Designing a nanobody against a fructose phosphotransferase

How does a binder hold on to a surface that is part greasy and part charged? The target here, protein-N(pi)-phosphohistidine--D-fructose phosphotransferase, offers a largely helical site where alanine, leucine and valine lie among glutamates and lysines. Covering the nonpolar side chains can strip water from their charged neighbors, which then need other partners.

The target sequence: MNIVGVTSCIAGLAHTPMAAKSLEKEGRKLGHQVHIEQQGAMGMIDKLTPQHIAEADFVLIAADRSIEEEERFAGKTVIRVKISQCVGHAAEVIAKCVAAVEARRNP

The starting nanobody (VHH): EVQLVESGGGLVQAGGSLRLFCAASGFTVSDYYMAWLRQAPGKRREWVALITEDGRTGYADSVKDRFTISRDNAKNTVSLQMNSLKPEDTAIYFCARLSKGRFDLWGQGTQVTVSS

The predicted pose of the binder on its target:
């Protein structure tokens, strides 16, 4: 699947990059295309392009705060998770998301 | 040919336990992420448990601490131990292989019914 995601946390710098790295590692290991935007105090790192969003099978929002520019995802399947789950349990998060998307598409 | 066959389903009283088995043929289970999913009447299929190829496990919040996924590499099987069963656990349970970004192989499912 083509996965796009946004990580953002109130507590600051550690969860946002750690979650992004974990999602990329586990997602790519499973054969997904993965693009993760990080939203932090210094702005956006690896900002999603319109093409990334258009091609995405779903959007994963891993945040403990409101994210910027969420209107970009209008019309996409959006799944929200706690950012802490993505730090230590990215494989589970991805398996749950894949199961949910496939169930909606009736595979 | 590749195949998954579930067994061990049945009727059990609330609070009881049940163990499901998934026998694989045509591939080695330890080479893949393997999972259990379930579908309750009138609901969409949902993920229940995962075992990675290197043996890490994970669970849906609704079953955490009650269900245990395990793998027997010598028998090429995956199992799901289900304890403290509740009526809301009533579903058809499927074993599935997660590969290439999707669940690409499924068993036919085994019915679990939990009576109150």
């Amino acid at each position: 699947m083509n996965i796009v995601g946004v990580t953002s946390c109130i507590a600051g710098l550690a969860h946002t990059p750690m979650a992004a790295k974990s999602l990329e590692k586990e997602g790519r290991k499973l054969g997904h295309q993965v693009h993760i935007e990080q939203q932090g105090a210094m702005g956006m790192i690896d900002k999603l392009t319109p093409q990334h969003i258009a091609e995405a099978d779903f959007v994963l929002i891993a945040a403990d705060r409101s994210i910027e520019e969420e209107e970009r995802f209008a019309g996409k399947t959006v799944i929200r998770v706690k950012i802490s789950q993505c730090v230590g349990h990215a494989a589970e998060v991805i398996a749950k998301c894949v199961a949910a998307v496939e169930a909606r598409r009736n595979p | 040919e590749v195949q998954l066959v579930e067994s061990g389903g049945g009727l059990v009283q609330a609070g009881g336990s049940l163990r499901l088995f998934c026998a694989a043929s045509g591939f080695t289970v330890s080479d893949y992420y393997m999972a259990w999913l379930r579908q309750a009447p009138g609901k969409r299929r949902e993920w229940v448990a995962l075992i990675t190829e290197d043996g890490r496990t994970g669970y849906a919040d609704s079953v955490k601490d009650r269900f245990t996924i395990s793998r027997d590499n010598a028998k090429n099987t995956v199992s799901l131990q289900m304890n403290s069963l509740k009526p809301e656990d009533t579903a058809i349970y499927f074993c599935a292989r997660l590969s290439k970004g999707r669940f690409d192989l499924w068993g036919q499912g085994t019915q679990v019914t939990v009576s109150s």

Residues are numbered sequentially along each chain, without an antibody numbering scheme. All structures and binding outcomes here come from computation, not experiment. Each mutant is made from the running best, initially the starting nanobody, and compared with it.

What happens when the binder's serine 99 is changed to isoleucine? This CDR3 serine only grazes the target's Leu30.

Result: The mutation is predicted to impair binding severely, and no reliable pose emerges. The serine's faint contact does not explain this, though a bulky, branched residue may disturb the loop's shape.

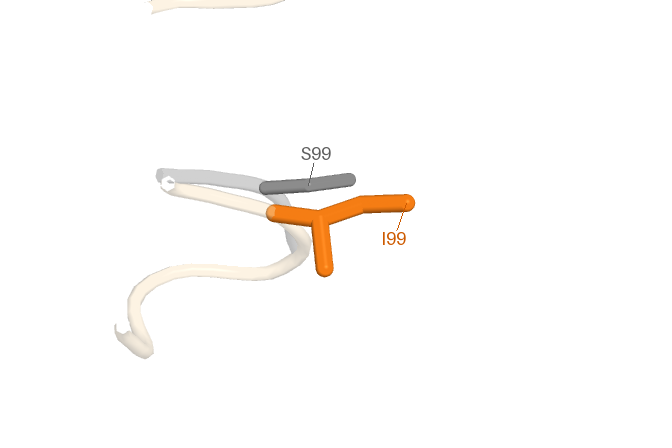
Serine 99 to isoleucine, with the old side chain gray and the new one orange; target residues, blue in these close-ups, are too distant to be drawn here. Throughout, dashed lines are the polar contacts of just the one model drawn; the text counts only contacts that most of the models share.

What about threonine 57 to tyrosine, in CDR2? The threonine makes only marginal contact with the target's Glu92.

Result: The mutant is about as likely to bind, by the model, and the threonine stays. Tyrosine also just brushes Glu92, so the added ring appears to find little to do.

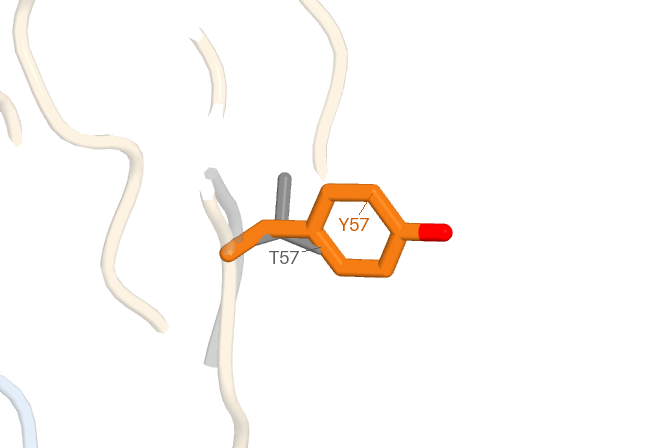
Threonine 57 to tyrosine, with no target residue near enough to be drawn.

How does glycine 101 to alanine fare? This CDR3 glycine forms a backbone-to-backbone hydrogen bond with the target's Leu30.

Result: The change is computed to be roughly neutral and is not kept. Alanine preserves the hydrogen bond and adds packing against the target's His32. There seems to be room for a methyl group, but little reward for it.

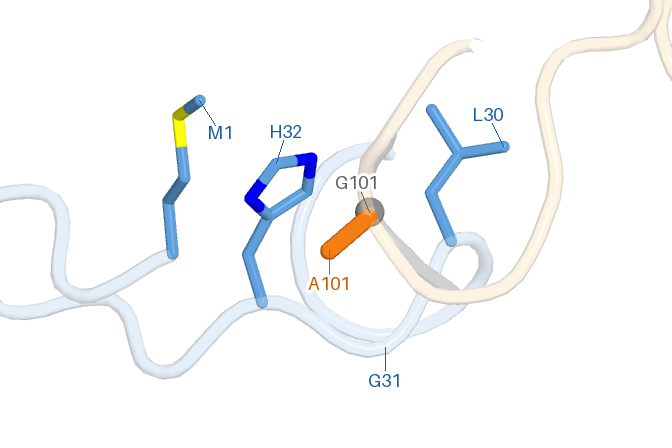
Glycine 101 to alanine, with the target's Met1, Leu30, Gly31 and His32.

What comes of changing glutamate 53 to tyrosine? The glutamate, in CDR2, makes a salt bridge with the target's Lys29.

Result: This mutant is far less likely to bind, by the model, which cannot place it with confidence. A neutral ring cannot form a salt bridge, so the lost negative charge is a likely cause.

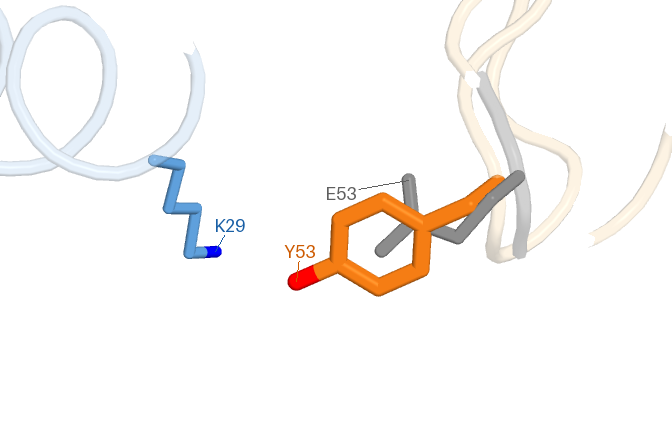
Glutamate 53 to tyrosine, beside the target's Lys29.

What is the effect of leucine 50 to phenylalanine? This CDR2 leucine rests against the target's Ala91 and Ala95.

Result: The swap is computed to be strongly unfavorable, with no trustworthy pose. Both side chains are hydrophobic, which points to shape. Alanines let a partner come close to the helix, and a larger, rigid ring may not fit in that space.

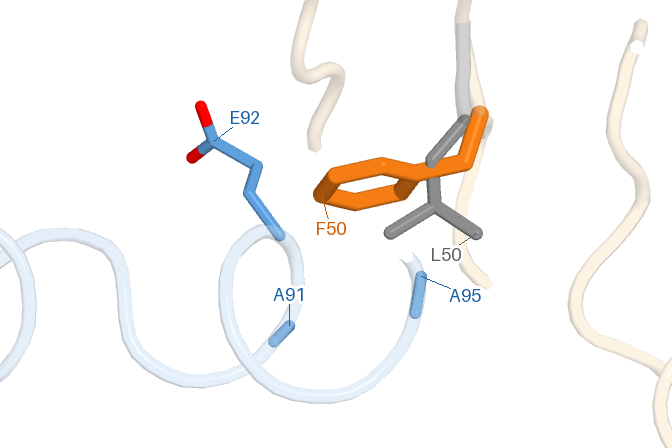
Leucine 50 to phenylalanine, laid onto the earlier design's pose, with the target's Ala91, Glu92 and Ala95.

How does the design respond to tyrosine 33 to arginine? In CDR1, the tyrosine hydrogen-bonds to the target's Glu26 and packs against its Lys29 and Leu30.

Result: Binding is predicted to be greatly impaired, and the complex has no dependable pose. Arginine could in principle pair with Glu26, but it probably replaces the ring's packing poorly, and it would bring positive charge close to Lys29.

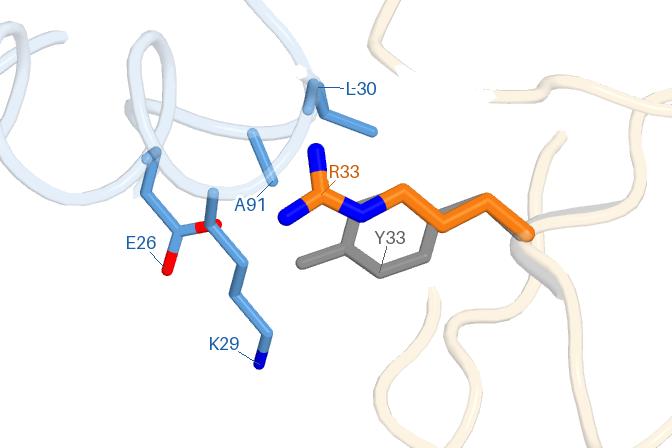
Tyrosine 33 to arginine, laid onto the earlier design's pose, with the target's Glu26, Lys29, Leu30 and Ala91.

And arginine 102 to tyrosine? The binder's arginine, in CDR3, lightly touches the target's Val98 and Glu102.

Result: The mutant is less likely to bind, by the model. Tyrosine packs against the target's Met1, yet the new contact brings no net gain. Perhaps the arginine offers a loose attraction to the target's Glu102, though the contacts leave this unsettled.

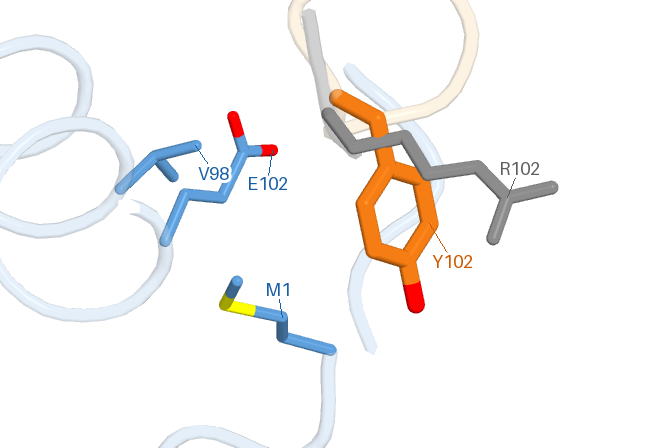
Arginine 102 to tyrosine, with the target's Met1, Val98 and Glu102.

What does glycine 58 to leucine do? This CDR2 glycine has only a slight contact with the target's Glu92.

Result: The mutation is computed to be highly unfavorable and yields no convincing pose. A glycine can matter for the space it leaves, and leucine may crowd the target's helix or the binder's own neighboring side chains.

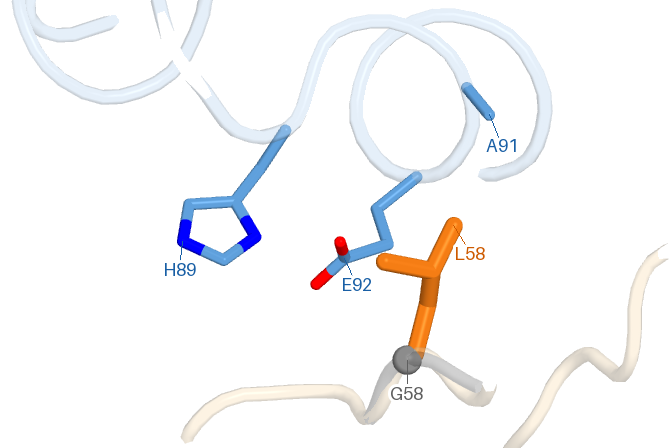
Glycine 58 to leucine, laid onto the earlier design's pose, with the target's His89, Ala91 and Glu92.

Where does phenylalanine 103 to methionine lead? The CDR3 phenylalanine lies against the target's Val98 and Ala99, with a backbone hydrogen bond to its Glu102.

Result: The model finds this mutant much less likely to bind and settles on no firm pose. Methionine is nonpolar too, so the patch probably calls for the broad, rigid face of a ring.

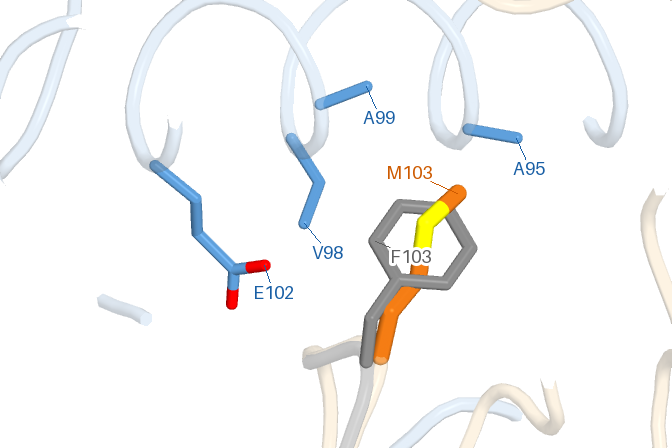
Phenylalanine 103 to methionine, with the target's Ala95, Val98, Ala99 and Glu102.

What follows from glutamate 53 to lysine? The residue being replaced is again the salt-bridge partner of the target's Lys29.

Result: Predicted binding is sharply impaired, and no reliable pose is found. Lysine facing lysine would turn attraction into repulsion. Since neutral tyrosine also does badly here, losing the acid may be damaging enough by itself.

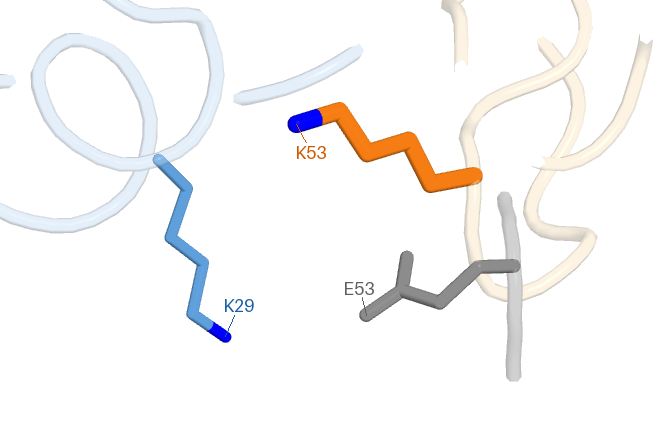
Glutamate 53 to lysine, beside the target's Lys29.

How does leucine 98 to tyrosine turn out? This CDR3 leucine packs against the target's Leu30 and Ala95, spanning two helices.

Result: The change is computed to be very unfavorable, leaving the pose uncertain. Tyrosine is longer and has a polar tip, and either feature could be hard to accommodate in this nonpolar spot.

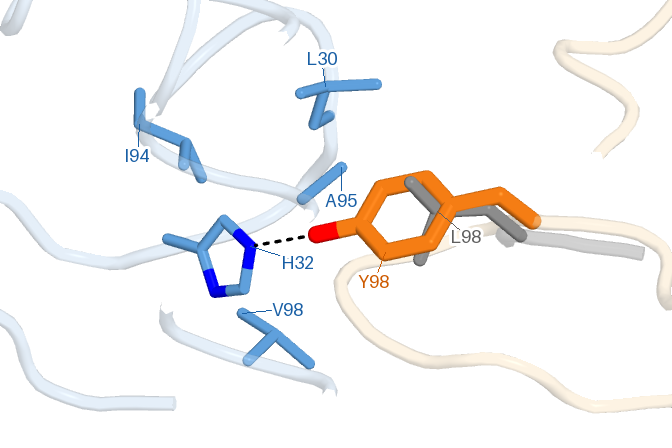
Leucine 98 to tyrosine, with the target's Leu30, His32, Ile94, Ala95 and Val98.

What about phenylalanine 103 to tyrosine? The existing ring covers the target's Val98 and Ala99, and the residue has a backbone hydrogen bond to its Glu102.

Result: The mutation is predicted to improve binding, and this mutant becomes the running best. Tyrosine keeps those contacts and adds a hydrogen bond to the backbone of the target's Ala95. The likely advantage is a hydroxyl that finds a partner without sacrificing the ring's packing.

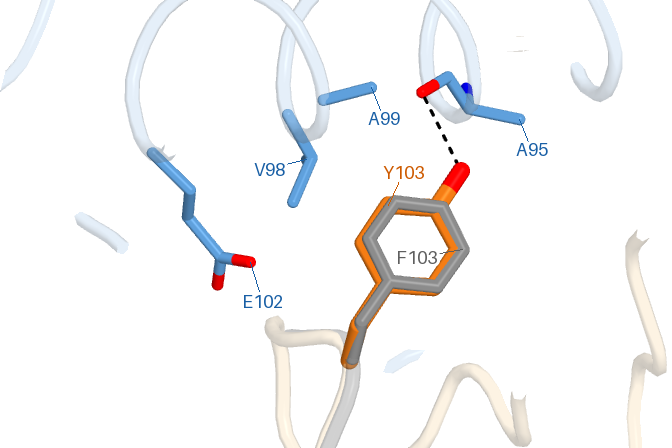
Phenylalanine 103 to tyrosine, with the target's Ala95, Val98, Ala99 and Glu102.

With Tyr103 now in the binder, what does arginine 56 to histidine do? The CDR2 arginine forms a salt bridge with the target's Glu26 but also sits near the like charge of its Lys29.

Result: Predicted binding is essentially unchanged, so the arginine stays. Histidine instead hydrogen-bonds to the target's Glu92 and packs against it. The new contacts and the relief from repulsion may roughly offset the lost salt bridge.

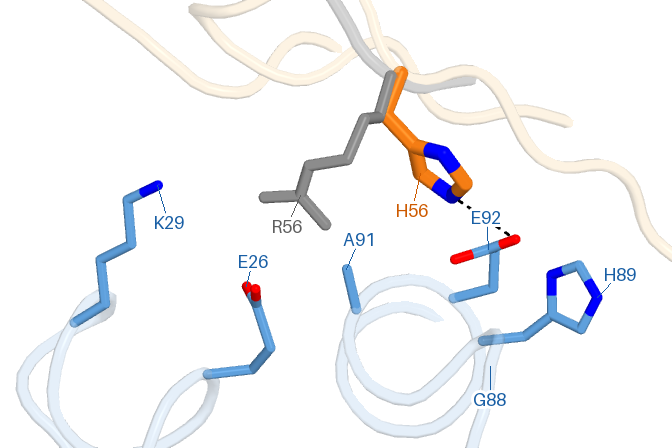
Arginine 56 to histidine, with target residues including Glu26, Lys29 and Glu92.

How does glutamate 53 to aspartate compare? The glutamate still pairs with the target's Lys29.

Result: This mutant is more likely to bind, by the model, and takes over as the running best, carrying Tyr103 with it. Aspartate makes the same salt bridge, so the contacts alone do not explain the gain. Being one carbon shorter, it may hold the charge in place with less flexibility to lose.

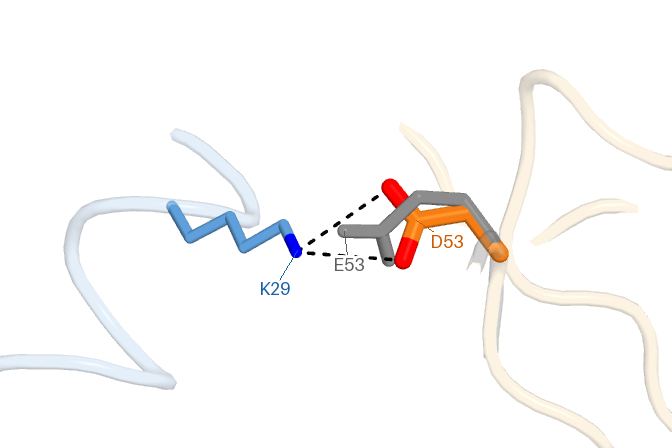
Glutamate 53 to aspartate, beside the target's Lys29.

What happens with tyrosine 33 to asparagine? The tyrosine supplies a hydrogen bond to the target's Glu26 and packing against its Lys29 and Leu30.

Result: The mutation is computed to be strongly unfavorable. Of those partners, asparagine keeps only Leu30. Elsewhere in the binder, Asp53 loses its salt bridge, Leu50 loses contact with the target's Ala95, and Leu98 with the target's Leu30, while Tyr59 gains a backbone hydrogen bond to the target's Glu92. Such widespread changes suggest that the ring helps seat the whole interface, which would also fit the arginine outcome.

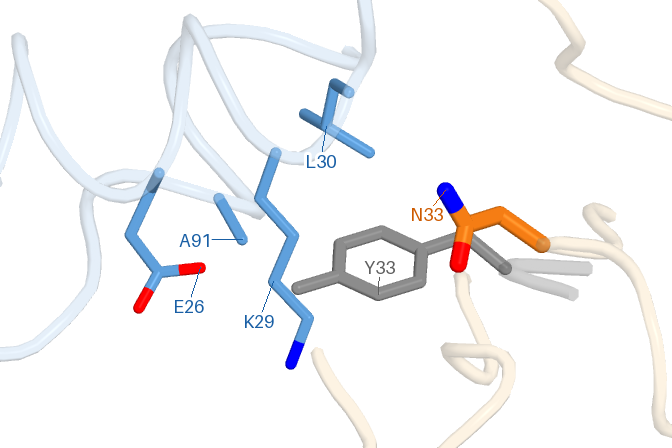
Tyrosine 33 to asparagine, with the target's Glu26, Lys29, Leu30 and Ala91.

What is the effect of tyrosine 103 to lysine? The tyrosine packs against the target's Val98 and Ala99, hydrogen-bonds to the backbone of its Ala95, and has a backbone hydrogen bond to its Glu102.

Result: Lysine is predicted to impair binding greatly, and no credible pose remains. The target's Glu102 is nearby, but any attraction seems unable to make up for the missing ring. As with methionine, a flexible chain appears to be a poor substitute.

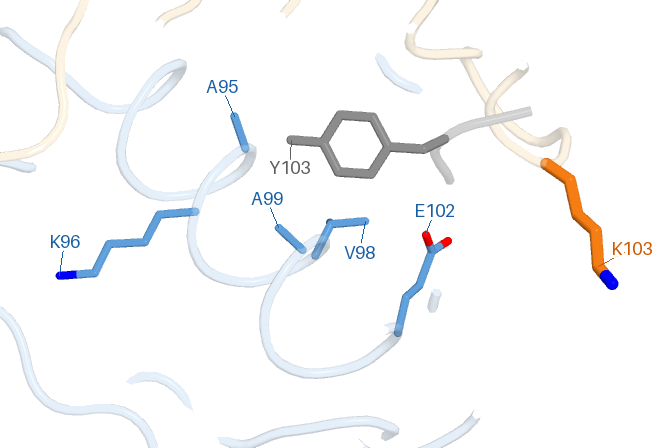
Tyrosine 103 to lysine, laid onto the earlier design's pose, with the target's Ala95, Lys96, Val98, Ala99 and Glu102.

The best design overall combines phenylalanine 103 to tyrosine with glutamate 53 to aspartate. It is far more likely to bind than the starting nanobody, by the model, and its interface is predicted with confidence.

The final sequence: EVQLVESGGGLVQAGGSLRLFCAASGFTVSDYYMAWLRQAPGKRREWVALITDDGRTGYADSVKDRFTISRDNAKNTVSLQMNSLKPEDTAIYFCARLSKGRYDLWGQGTQVTVSS

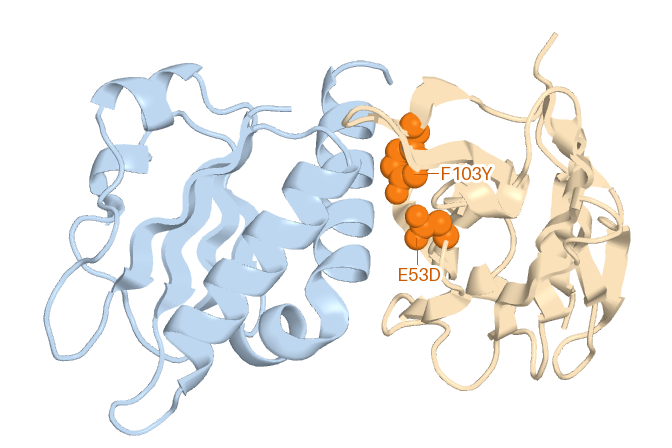
The whole final complex, with the target pale blue, the binder pale orange and the side chains that differ from the start as orange spheres.

So what does this target want from a binder? Over its nonpolar patch, the predictions favor leucines at binder positions 50 and 98, covering the target's Ala91, Ala95 and Leu30, and a tyrosine at 103 that lies on the target's Val98 and Ala99 while hydrogen-bonding to its helix backbone. At the charged edge, they favor a tyrosine at binder position 33, reaching the target's Glu26, and an acid at 53, preferably aspartate, facing the target's Lys29. The binder's Trp47 and the backbone of its residues 100 and 101 add further contacts, although the tryptophan is untested.

The predictions argue against putting rings in place of the two leucines, removing the rings at 33 and 103, or giving up the negative charge at 53. They also favor leaving the binder's Gly58, Ser99 and Arg102 alone, slight as their contacts look. Positions 56, 57 and 101 tolerate the substitutions tried but gain nothing. On this surface, the computed gains come from small adjustments to side chains that already have the appropriate chemistry.